# Nanobody design review: bromodomain testis-specific protein

The target was the bromodomain of human bromodomain testis-specific protein.

Target sequence: RLTNQLQYLQKVVLKDLWKHSFSWPFQRPVDAVKLQLPDYYTIIKNPMDLNTIKKRLENKYYAKASECIEDFNTMFSNCYLYNKPGDDIVLMAQALEKLFMQKLSQM

Starting nanobody, numbered sequentially along the chain: EVQLVESGGGVVQPGRSLRLSCAASGFTISEYMMHWVRQAPGKGLEWIGNIWEDGTTFYNPSLKSLVTISRDDSTNTLYLQMNSLRAEDTAIYYCARQSKGGGMVSIFRAMDSWGKGTLVTVSS

The two are predicted to dock like this:
Amino acid sequence: RLTNQLQYLQKVVLKDLWKHSFSWPFQRPVDAVKLQLPDYYTIIKNPMDLNTIKKRLENKYYAKASECIEDFNTMFSNCYLYNKPGDDIVLMAQALEKLFMQKLSQM
Amino acid sequence: EVQLVESGGGVVQPGRSLRLSCAASGFTISEYMMHWVRQAPGKGLEWIGNIWEDGTTFYNPSLKSLVTISRDDSTNTLYLQMNSLRAEDTAIYYCARQSKGGGMVSIFRAMDSWGKGTLVTVSS
């Protein structure tokens, strides 16, 4: 059962999020030096992104589905914490999170 | 030096199609994610879509059926094809290069180089 849930997270949830029109900002880790964001790593203690989750799923890093779900939620929460309500990236994250929750309910 | 020069703008009638070009110099266009962005008079910036280094494209859902982004690596040129133009598509159209450090921050802040824009006016 646990293996089936991780397969669903990889083959359905991540796949559908990856192809969503608003997923592209979340497909790479933040590089705060290149973006000149000196406060990013002061505010965000646990950076997370879709490519890291993808790699962790491919390499069987997760022992159970809840660990993977926590990484998705960390990614969304980081976006909401660093940015302001109404920012373009927050609206994009909200759309992705809605799809994530919809797919997760079907697991 | 990094330069982006848009061209192909002008006055067009509603319902027509238009193709914009963005000539890049000072860098290899296929090594960066590239964007099209527009700004209607008196409005904020609106993201149209992008093309990744590997050719993968993403589009603003509100524009997805109306636009196509492509790239010619041999001429170092980015293209925006726009179809079924409407009066609300009147805007200055910019191409922009994404910083390689992009991520989950305001998307326009991740664009480190911009063209000066080309004006498209859709009017009957």
């Amino acid at each position: 059962r646990l293996t089936n849930q991780l397969q669903y997270l990889q083959k359905v949830v991540l796949k559908d999020l990856w192809k969503h029109s608003f997923s592209w900002p979340f497909q790479r880790p933040v590089d705060a030096v290149k973006l000149q964001l000196p406060d990013y790593y002061t505010i965000i203690k646990n950076p997370m992104d879709l490519n890291t989750i993808k790699k962790r799923l491919e390499n069987k890093y997760y022992a159970k589905a809840s660990e993977c779900i926590e990484d998705f939620n960390t990614m969304f929460s980081n976006c909401y914490l660093y940015n302001k309500p109404g920012d373009d990236i927050v609206l994009m994250a909200q759309a992705l999170e809605k799809l994530f929750m919809q797919k997760l309910s079907q697991m | 030096e990094v330069q982006l020069v848009e061209s192909g703008g002008g006055v067009v009638q509603p319902g027509r199609s238009l193709r914009l070009s963005c000539a890049a110099s000072g860098f290899t266009i296929s090594e960066y994610m590239m964007h099209w962005v527009r700004q209607a008079p008196g409005k904020g910036l609106e993201w149209i879509g992008n093309i990744w280094e590997d050719g993968t494209t993403f589009y603003n859902p509100s524009l997805k059926s109306l636009v196509t982004i492509s790239r010619d690596d041999s001429t170092n040129t980015l293209y925006l094809q726009m179809n079924s133009l409407r009066a609300e598509d009147t805007a200055i159209y910019y191409c922009a290069r994404q910083s390689k450090g992009g991520g989950m921050v305001s998307i326009f802040r991740a664009m480190d180089s911009w063209g000066k824009g080309t004006l498209v006016t859709v009017s009957s």

All structures and binding outcomes here were computational predictions, and none was measured.

## CDR3 near target Leu37 and Ile89

In trial 1, the V105W variant's predicted affinity sank far below that of the reference (the best design so far, initially the starting nanobody). Val105 in CDR3 had rested against target Leu37 and Tyr82. With tryptophan, the complex could not be modelled reliably, perhaps because the ring was too bulky, and valine stayed.

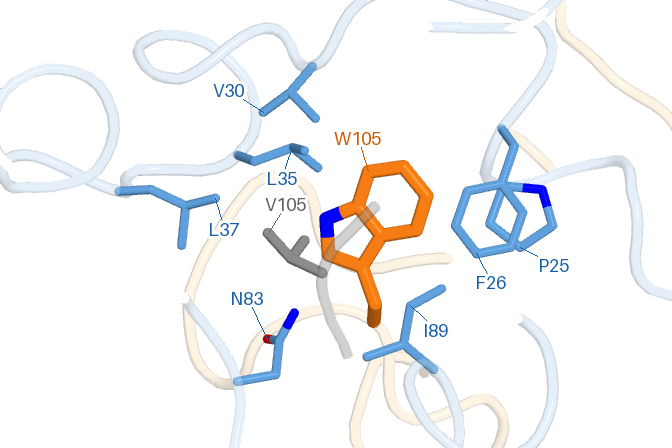
V105W, with the old side chain gray, the new one orange, and target residues including Leu35, Leu37 and Asn83 blue. Here and below, any dashes link polar atoms that lie close in one sampled model; the discussion ignores those that don't recur across predictions.

Trial 2, G102I with V105Y, seemed to hurt predicted binding badly. Binder Gly102 had only grazed target residues 28–31 and Leu35. Enlarging both CDR3 residues left no dependable model, so neither could be blamed alone, and both mutations were dropped.

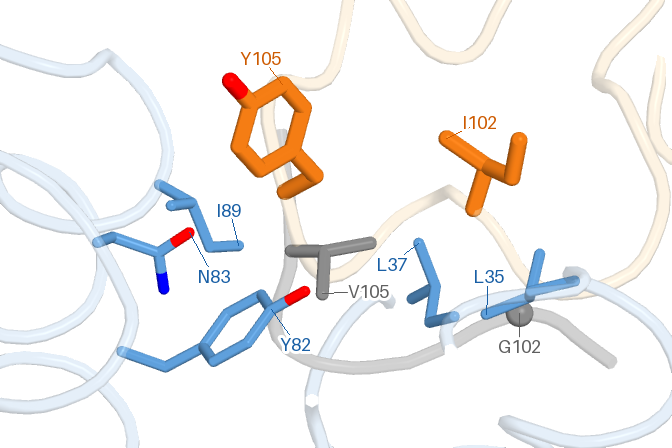
V105Y and G102I, shown with target Leu35, Leu37, Tyr82, Asn83 and Ile89.

I read trial 3, G102A with S106P, as a gain for predicted binding. Binder Ser106 had made little contact, whereas Pro106 settled against target Asp87 and Ile89 and may have stiffened CDR3. Binder Ala102 remained peripheral. Although nearby loop residues lost contact with target Pro25, Leu37 and Met75, this design became the reference.

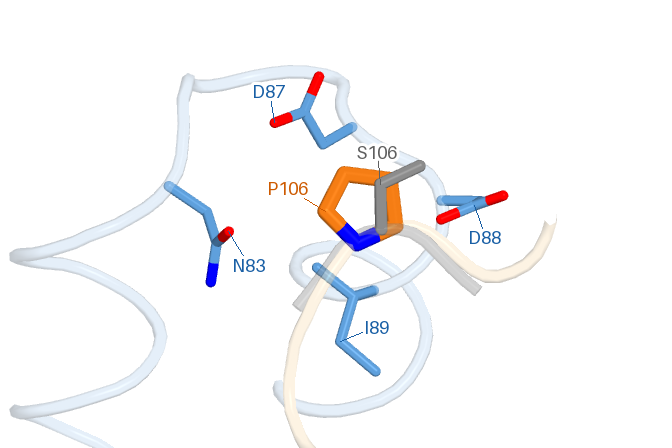
S106P beside target Asn83, Asp87, Asp88 and Ile89.

## CDR2 along target Trp18 to Arg28

With F58Y and K100P in trial 4, modelled binding improved over the reference. Binder Phe58 had lain against target Ser21 and Trp24. Tyrosine kept those contacts and reached target Lys19 and His20, while its hydroxyl allowed hydrogen bonds to Gln27 and the Trp18 backbone. In CDR3, Pro100 met target Lys34, where the original lysine had no stable partner. Either mutation could have helped, and both were kept.

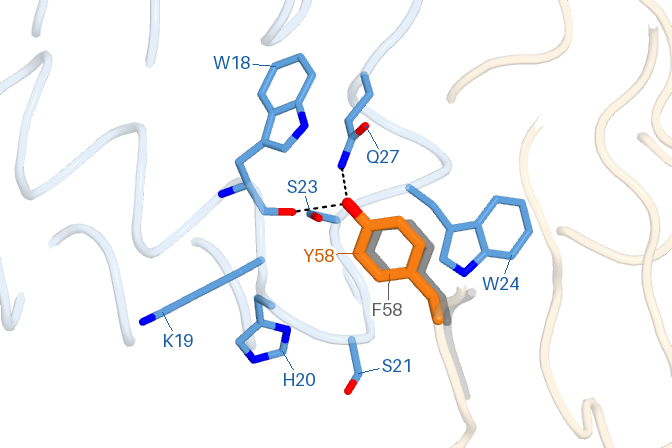
F58Y among target Trp18, Lys19, His20, Ser21, Trp24 and Gln27.

In trial 5, the predicted affinity of the W52Q and S99A variant rose slightly. Binder Trp52 had covered target Trp24, Gln27 and Arg28; glutamine exchanged that packing for a hydrogen bond to Arg28. Position 99 in CDR3 stayed marginal. Binder Ala102 now met target Leu35, and binder Met104 formed a backbone hydrogen bond with target Pro25. Both mutations were carried forward, their separate effects unknown.

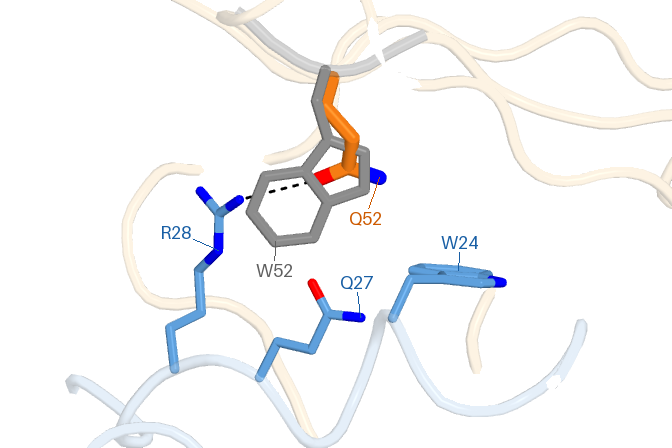
W52Q beside target Trp24, Gln27 and Arg28.

## The loops around target Trp24 and Lys34

Trial 6, G101W with I107K in CDR3, appeared to damage computed binding severely and was discarded. Binder Trp101 engaged target Lys34 and Leu35 but lost glycine's backbone hydrogen bond with Asp31. Binder Lys107 retained isoleucine's contacts with target Trp24, Asp88 and Met92, while binder Gln52 switched from target Arg28 to Gln27. Plausible costs were the lost backbone bond and a charge placed beside hydrophobic side chains.

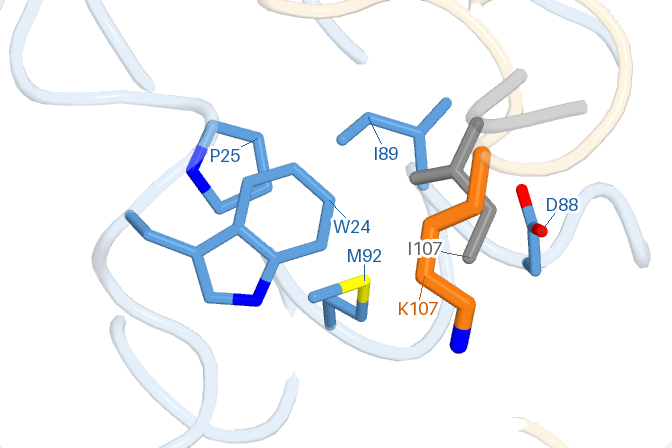
I107K among target Trp24, Pro25, Asp88, Ile89 and Met92.

Trial 7, M33I, looked to me like a non-event for predicted binding. Met33 in CDR1 had touched target Trp24, and the branched isoleucine leaned on target Arg28 instead. One contact may have offset the other, and methionine stayed.

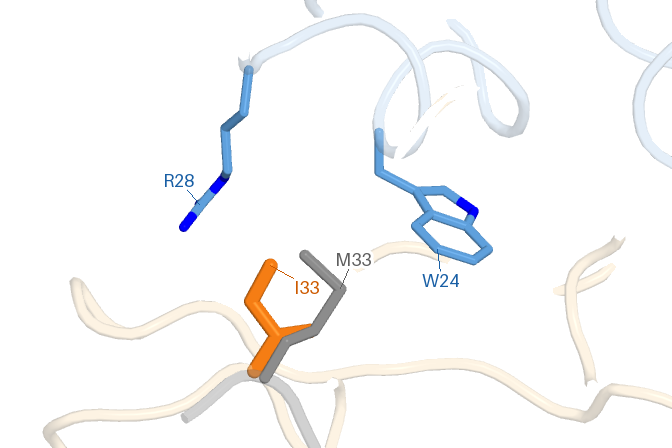
M33I beside target Trp24 and Arg28.

With M33I and P106S in trial 8, modelled binding deteriorated sharply, and neither was kept. Binder Ile33 again met target Arg28. The restored Ser106 hydrogen-bonded to target Asp88 but gave up proline's packing against Asp87 and Ile89. Since M33I alone had been about neutral, losing proline's fit or rigidity was the likelier cause.

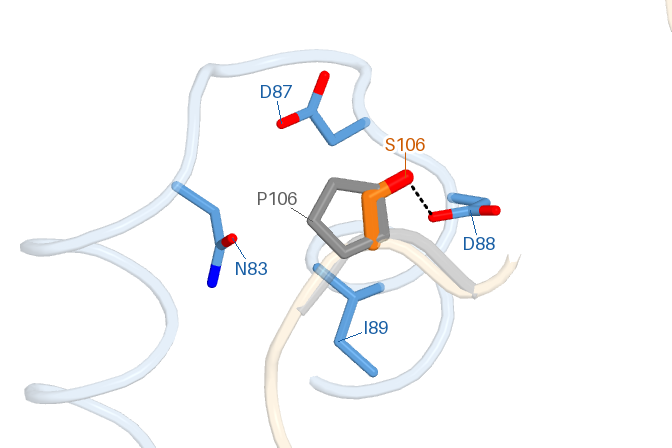
P106S beside target Asn83, Asp87, Asp88 and Ile89.

In trial 9, the Q98G variant's predicted affinity rose above the reference. Gln98, at the base of CDR3, had only brushed target Trp24, and glycine made no lasting contact. Binder Pro100 regained target Lys34, while the Ala102 and Met104 contacts acquired in trial 5 disappeared. These shifts did not explain the gain, though glycine may have eased loop strain. The mutation was kept.

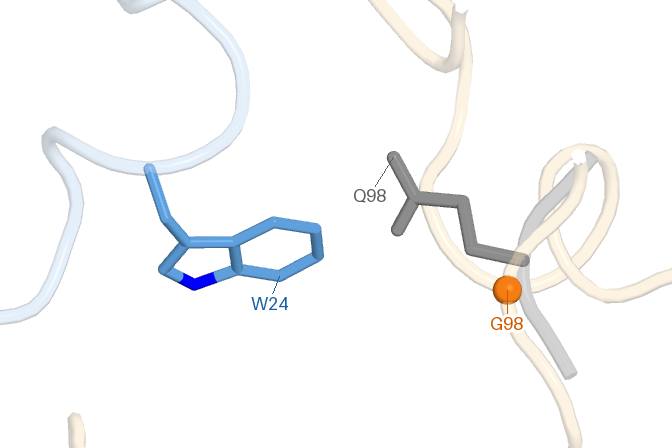
Q98G near target Trp24.

Trial 10, Y58W with G103I, seemed to hurt predicted binding greatly, and both were rejected. In CDR2, Trp58 still lay against target Ser21 and Trp24 but lacked tyrosine's hydrogen bonds, and neighbouring Tyr59 lost its backbone bond to target Ser21. In CDR3, Ile103 pressed against target Trp24 and Pro25, whereas glycine had made only light contacts. Lost polar bonds or crowding could have been responsible.

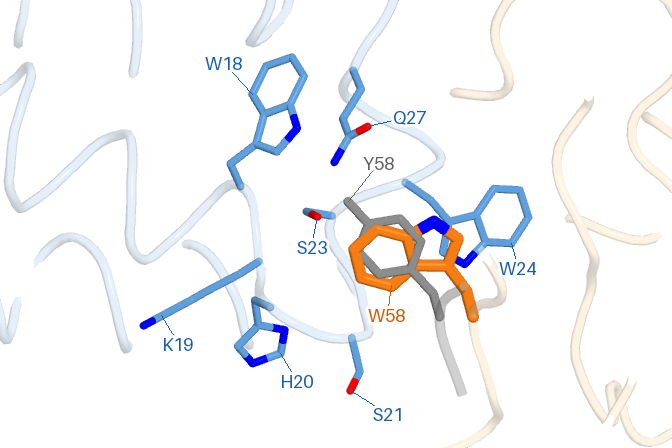
Y58W among target Trp18, Lys19, Ser21, Trp24 and Gln27.

I judged trial 11, N50F with V105M, a large loss for predicted binding. Asn50 in CDR2 had skimmed target Trp24, and binder Val105 by then sat against target Leu35 and Leu37. The variant could not be placed with confidence and was dropped. As in the earlier trials at position 105, added bulk was a possible cause.

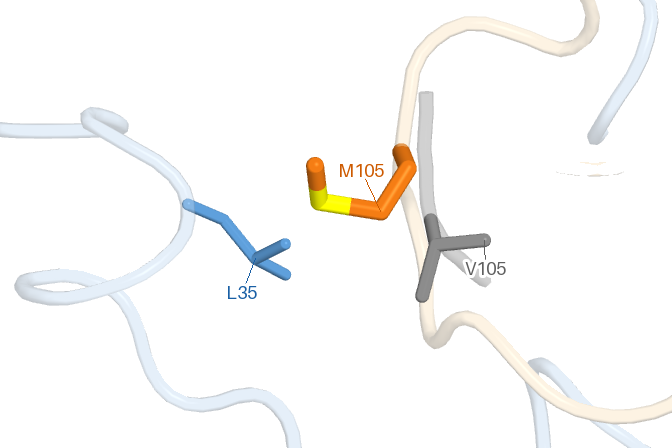
V105M near target Leu35, with the old binder laid onto the new pose.

With H35W and P106H in trial 12, computed binding fell far behind the reference. His35 in CDR1 had contacted target Trp24, and binder Pro106 had contacted target Asp87 and Ile89. Larger rings might have disrupted either patch, but no trustworthy structure emerged to show which. Neither mutation was retained.

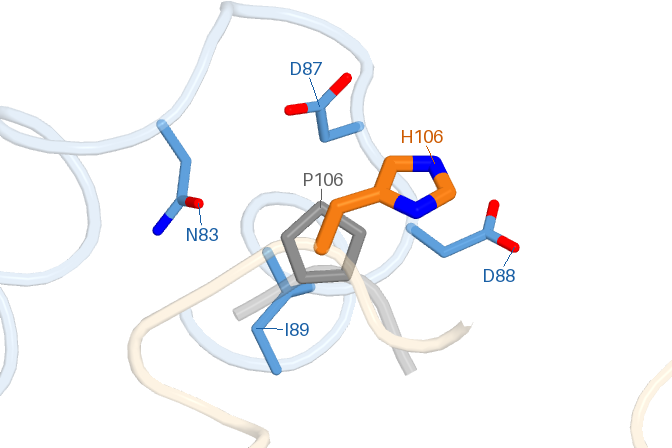
P106H beside target Asn83, Asp87, Asp88 and Ile89.

In trial 13, the A102M variant's predicted affinity stayed about level. Binder Ala102 had hardly engaged the target, whereas the longer methionine reached target Trp24 and Pro25. Binder Val105 gained target Tyr82, but binder Pro100 lost target Lys34. The added hydrophobic contact brought no apparent net benefit, and alanine remained.

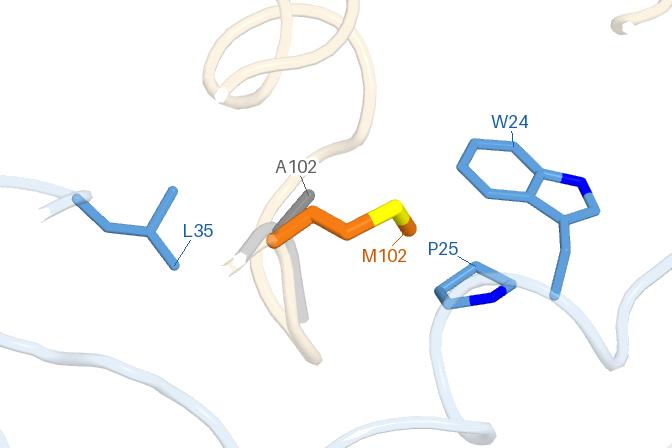
A102M beside target Trp24, Pro25 and Leu35.

Trial 14, Q52N with G98N, seemed neutral for predicted binding. Binder Gln52 no longer hydrogen-bonded to target Arg28 in the reference, so shortening it probably sacrificed little. Both new asparagines only skirted the target near Arg28, and the reference stood.

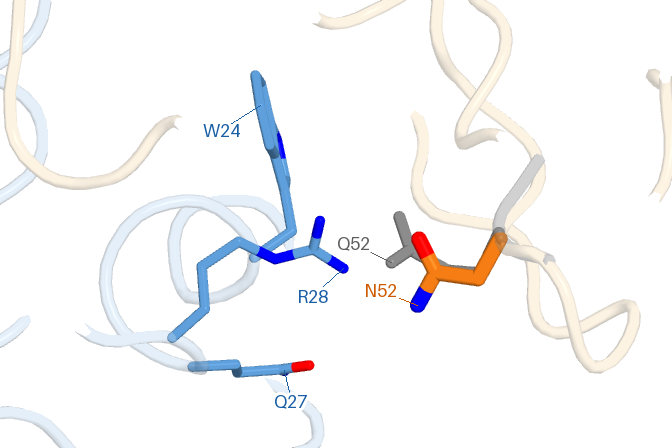
Q52N beside target Trp24, Gln27 and Arg28.

## The Asn83 pocket and the Ser21 patch

To my eye, trial 15, Y59Q with M104W, was a loss for predicted binding. Gln59 in CDR2 preserved the backbone bond to target Ser21. Met104 in CDR3 had nestled against target Phe26, Val30 and Asp49. Tryptophan kept Val30 and the backbone bond to target Asn83, but traded the others for Tyr40, Ile44, Pro47, Met48, Asn78 and Cys79. Binder Pro106 lost target Ile89, suggesting that the large ring displaced the loop, although Y59Q could have contributed. Both were dropped.

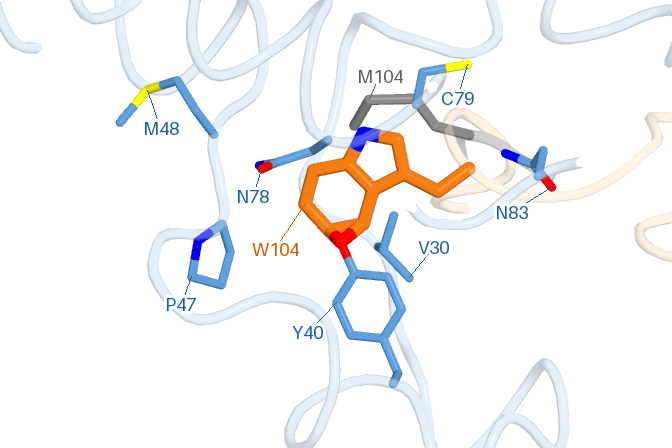
M104W among target Val30, Tyr40, Met48, Cys79 and Asn83.

With M104P in trial 16, modelled binding held roughly steady. Proline retained target Phe26 and Val30, exchanged Asp49 for Cys79 and Ile89, and preserved the backbone bond to Asn83. A compact nonpolar ring apparently served about as well as methionine, which stayed in the reference.

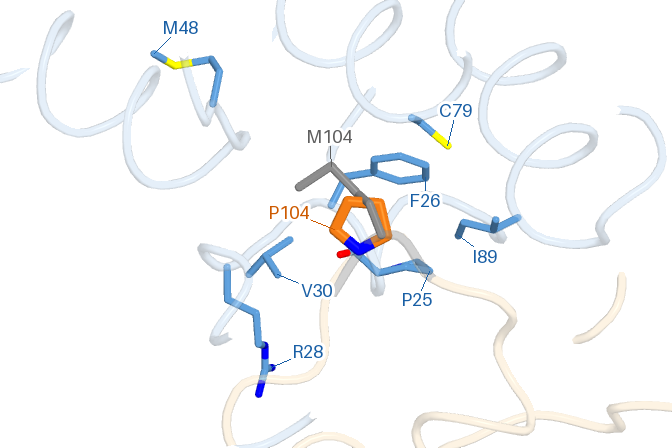
M104P among target Phe26, Val30, Cys79 and Ile89.

In trial 17, the predicted affinity of the N50F and Y58W variant sank far below the reference. Binder Asn50 had sat lightly against target Trp24, and binder Tyr58 had hydrogen-bonded to target Trp18 and Gln27. No reliable complex was obtained, and the pair was rejected. Each CDR2 mutation had appeared in an earlier large loss, but neither was tested alone.

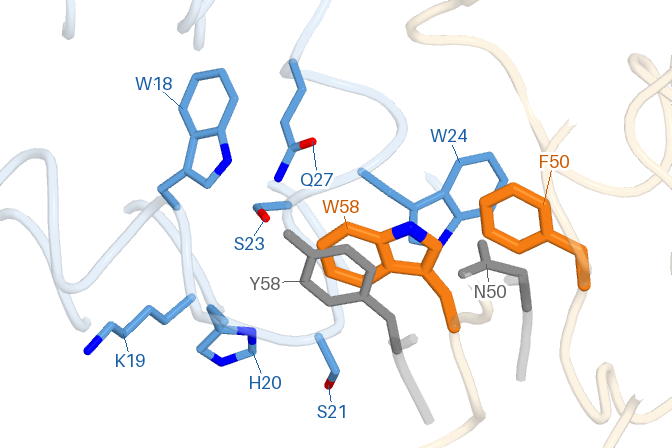
Y58W and N50F, shown with target Trp18, Ser21, Trp24 and Gln27.

## The whole interface

The best design was the reference established in trial 9, carrying W52Q, F58Y, Q98G, S99A, K100P, G102A and S106P. Its predicted binding was far better than the starting nanobody's, and its interface was modelled with confidence.

Final sequence: EVQLVESGGGVVQPGRSLRLSCAASGFTISEYMMHWVRQAPGKGLEWIGNIQEDGTTYYNPSLKSLVTISRDDSTNTLYLQMNSLRAEDTAIYYCARGAPGAGMVPIFRAMDSWGKGTLVTVSS

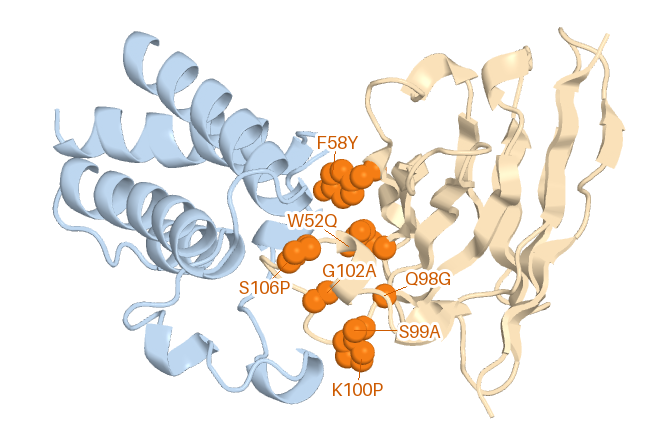
The final complex, with the target pale blue, the binder pale orange and side chains that differ from the start as orange spheres.

The predictions favored surrounding target Trp24 with aromatic and nonpolar binder side chains: Met33, His35, Trp47, Tyr58 and Ile107. Tyrosine suited position 58, plausibly because it combined packing with hydrogen bonds. Around this patch, binder Glu53 formed a salt bridge with target Arg28, binder Tyr59 bonded through its backbone to target Ser21, and framework Pro61 met target Ser21 and Phe22.

In CDR3, they favored methionine or proline at 104 against target Phe26 and Val30, valine at 105 against Leu35 and Leu37, and especially proline at 106 against Asp87 and Ile89. Backbone bonds from binder Gly101, Met104 and Ile107 tied the loop to target Asp31, Asn83 and Asp88, respectively. Glycine was preferred to glutamine at binder position 98, while positions 33, 52 and 102 tolerated some change.

The predictions argued against replacing binder Pro106 or enlarging Val105. On the weaker evidence of paired mutations, they also disfavored tryptophan at 35, 58, 101 or 104, phenylalanine at 50, isoleucine at 103 and lysine at 107.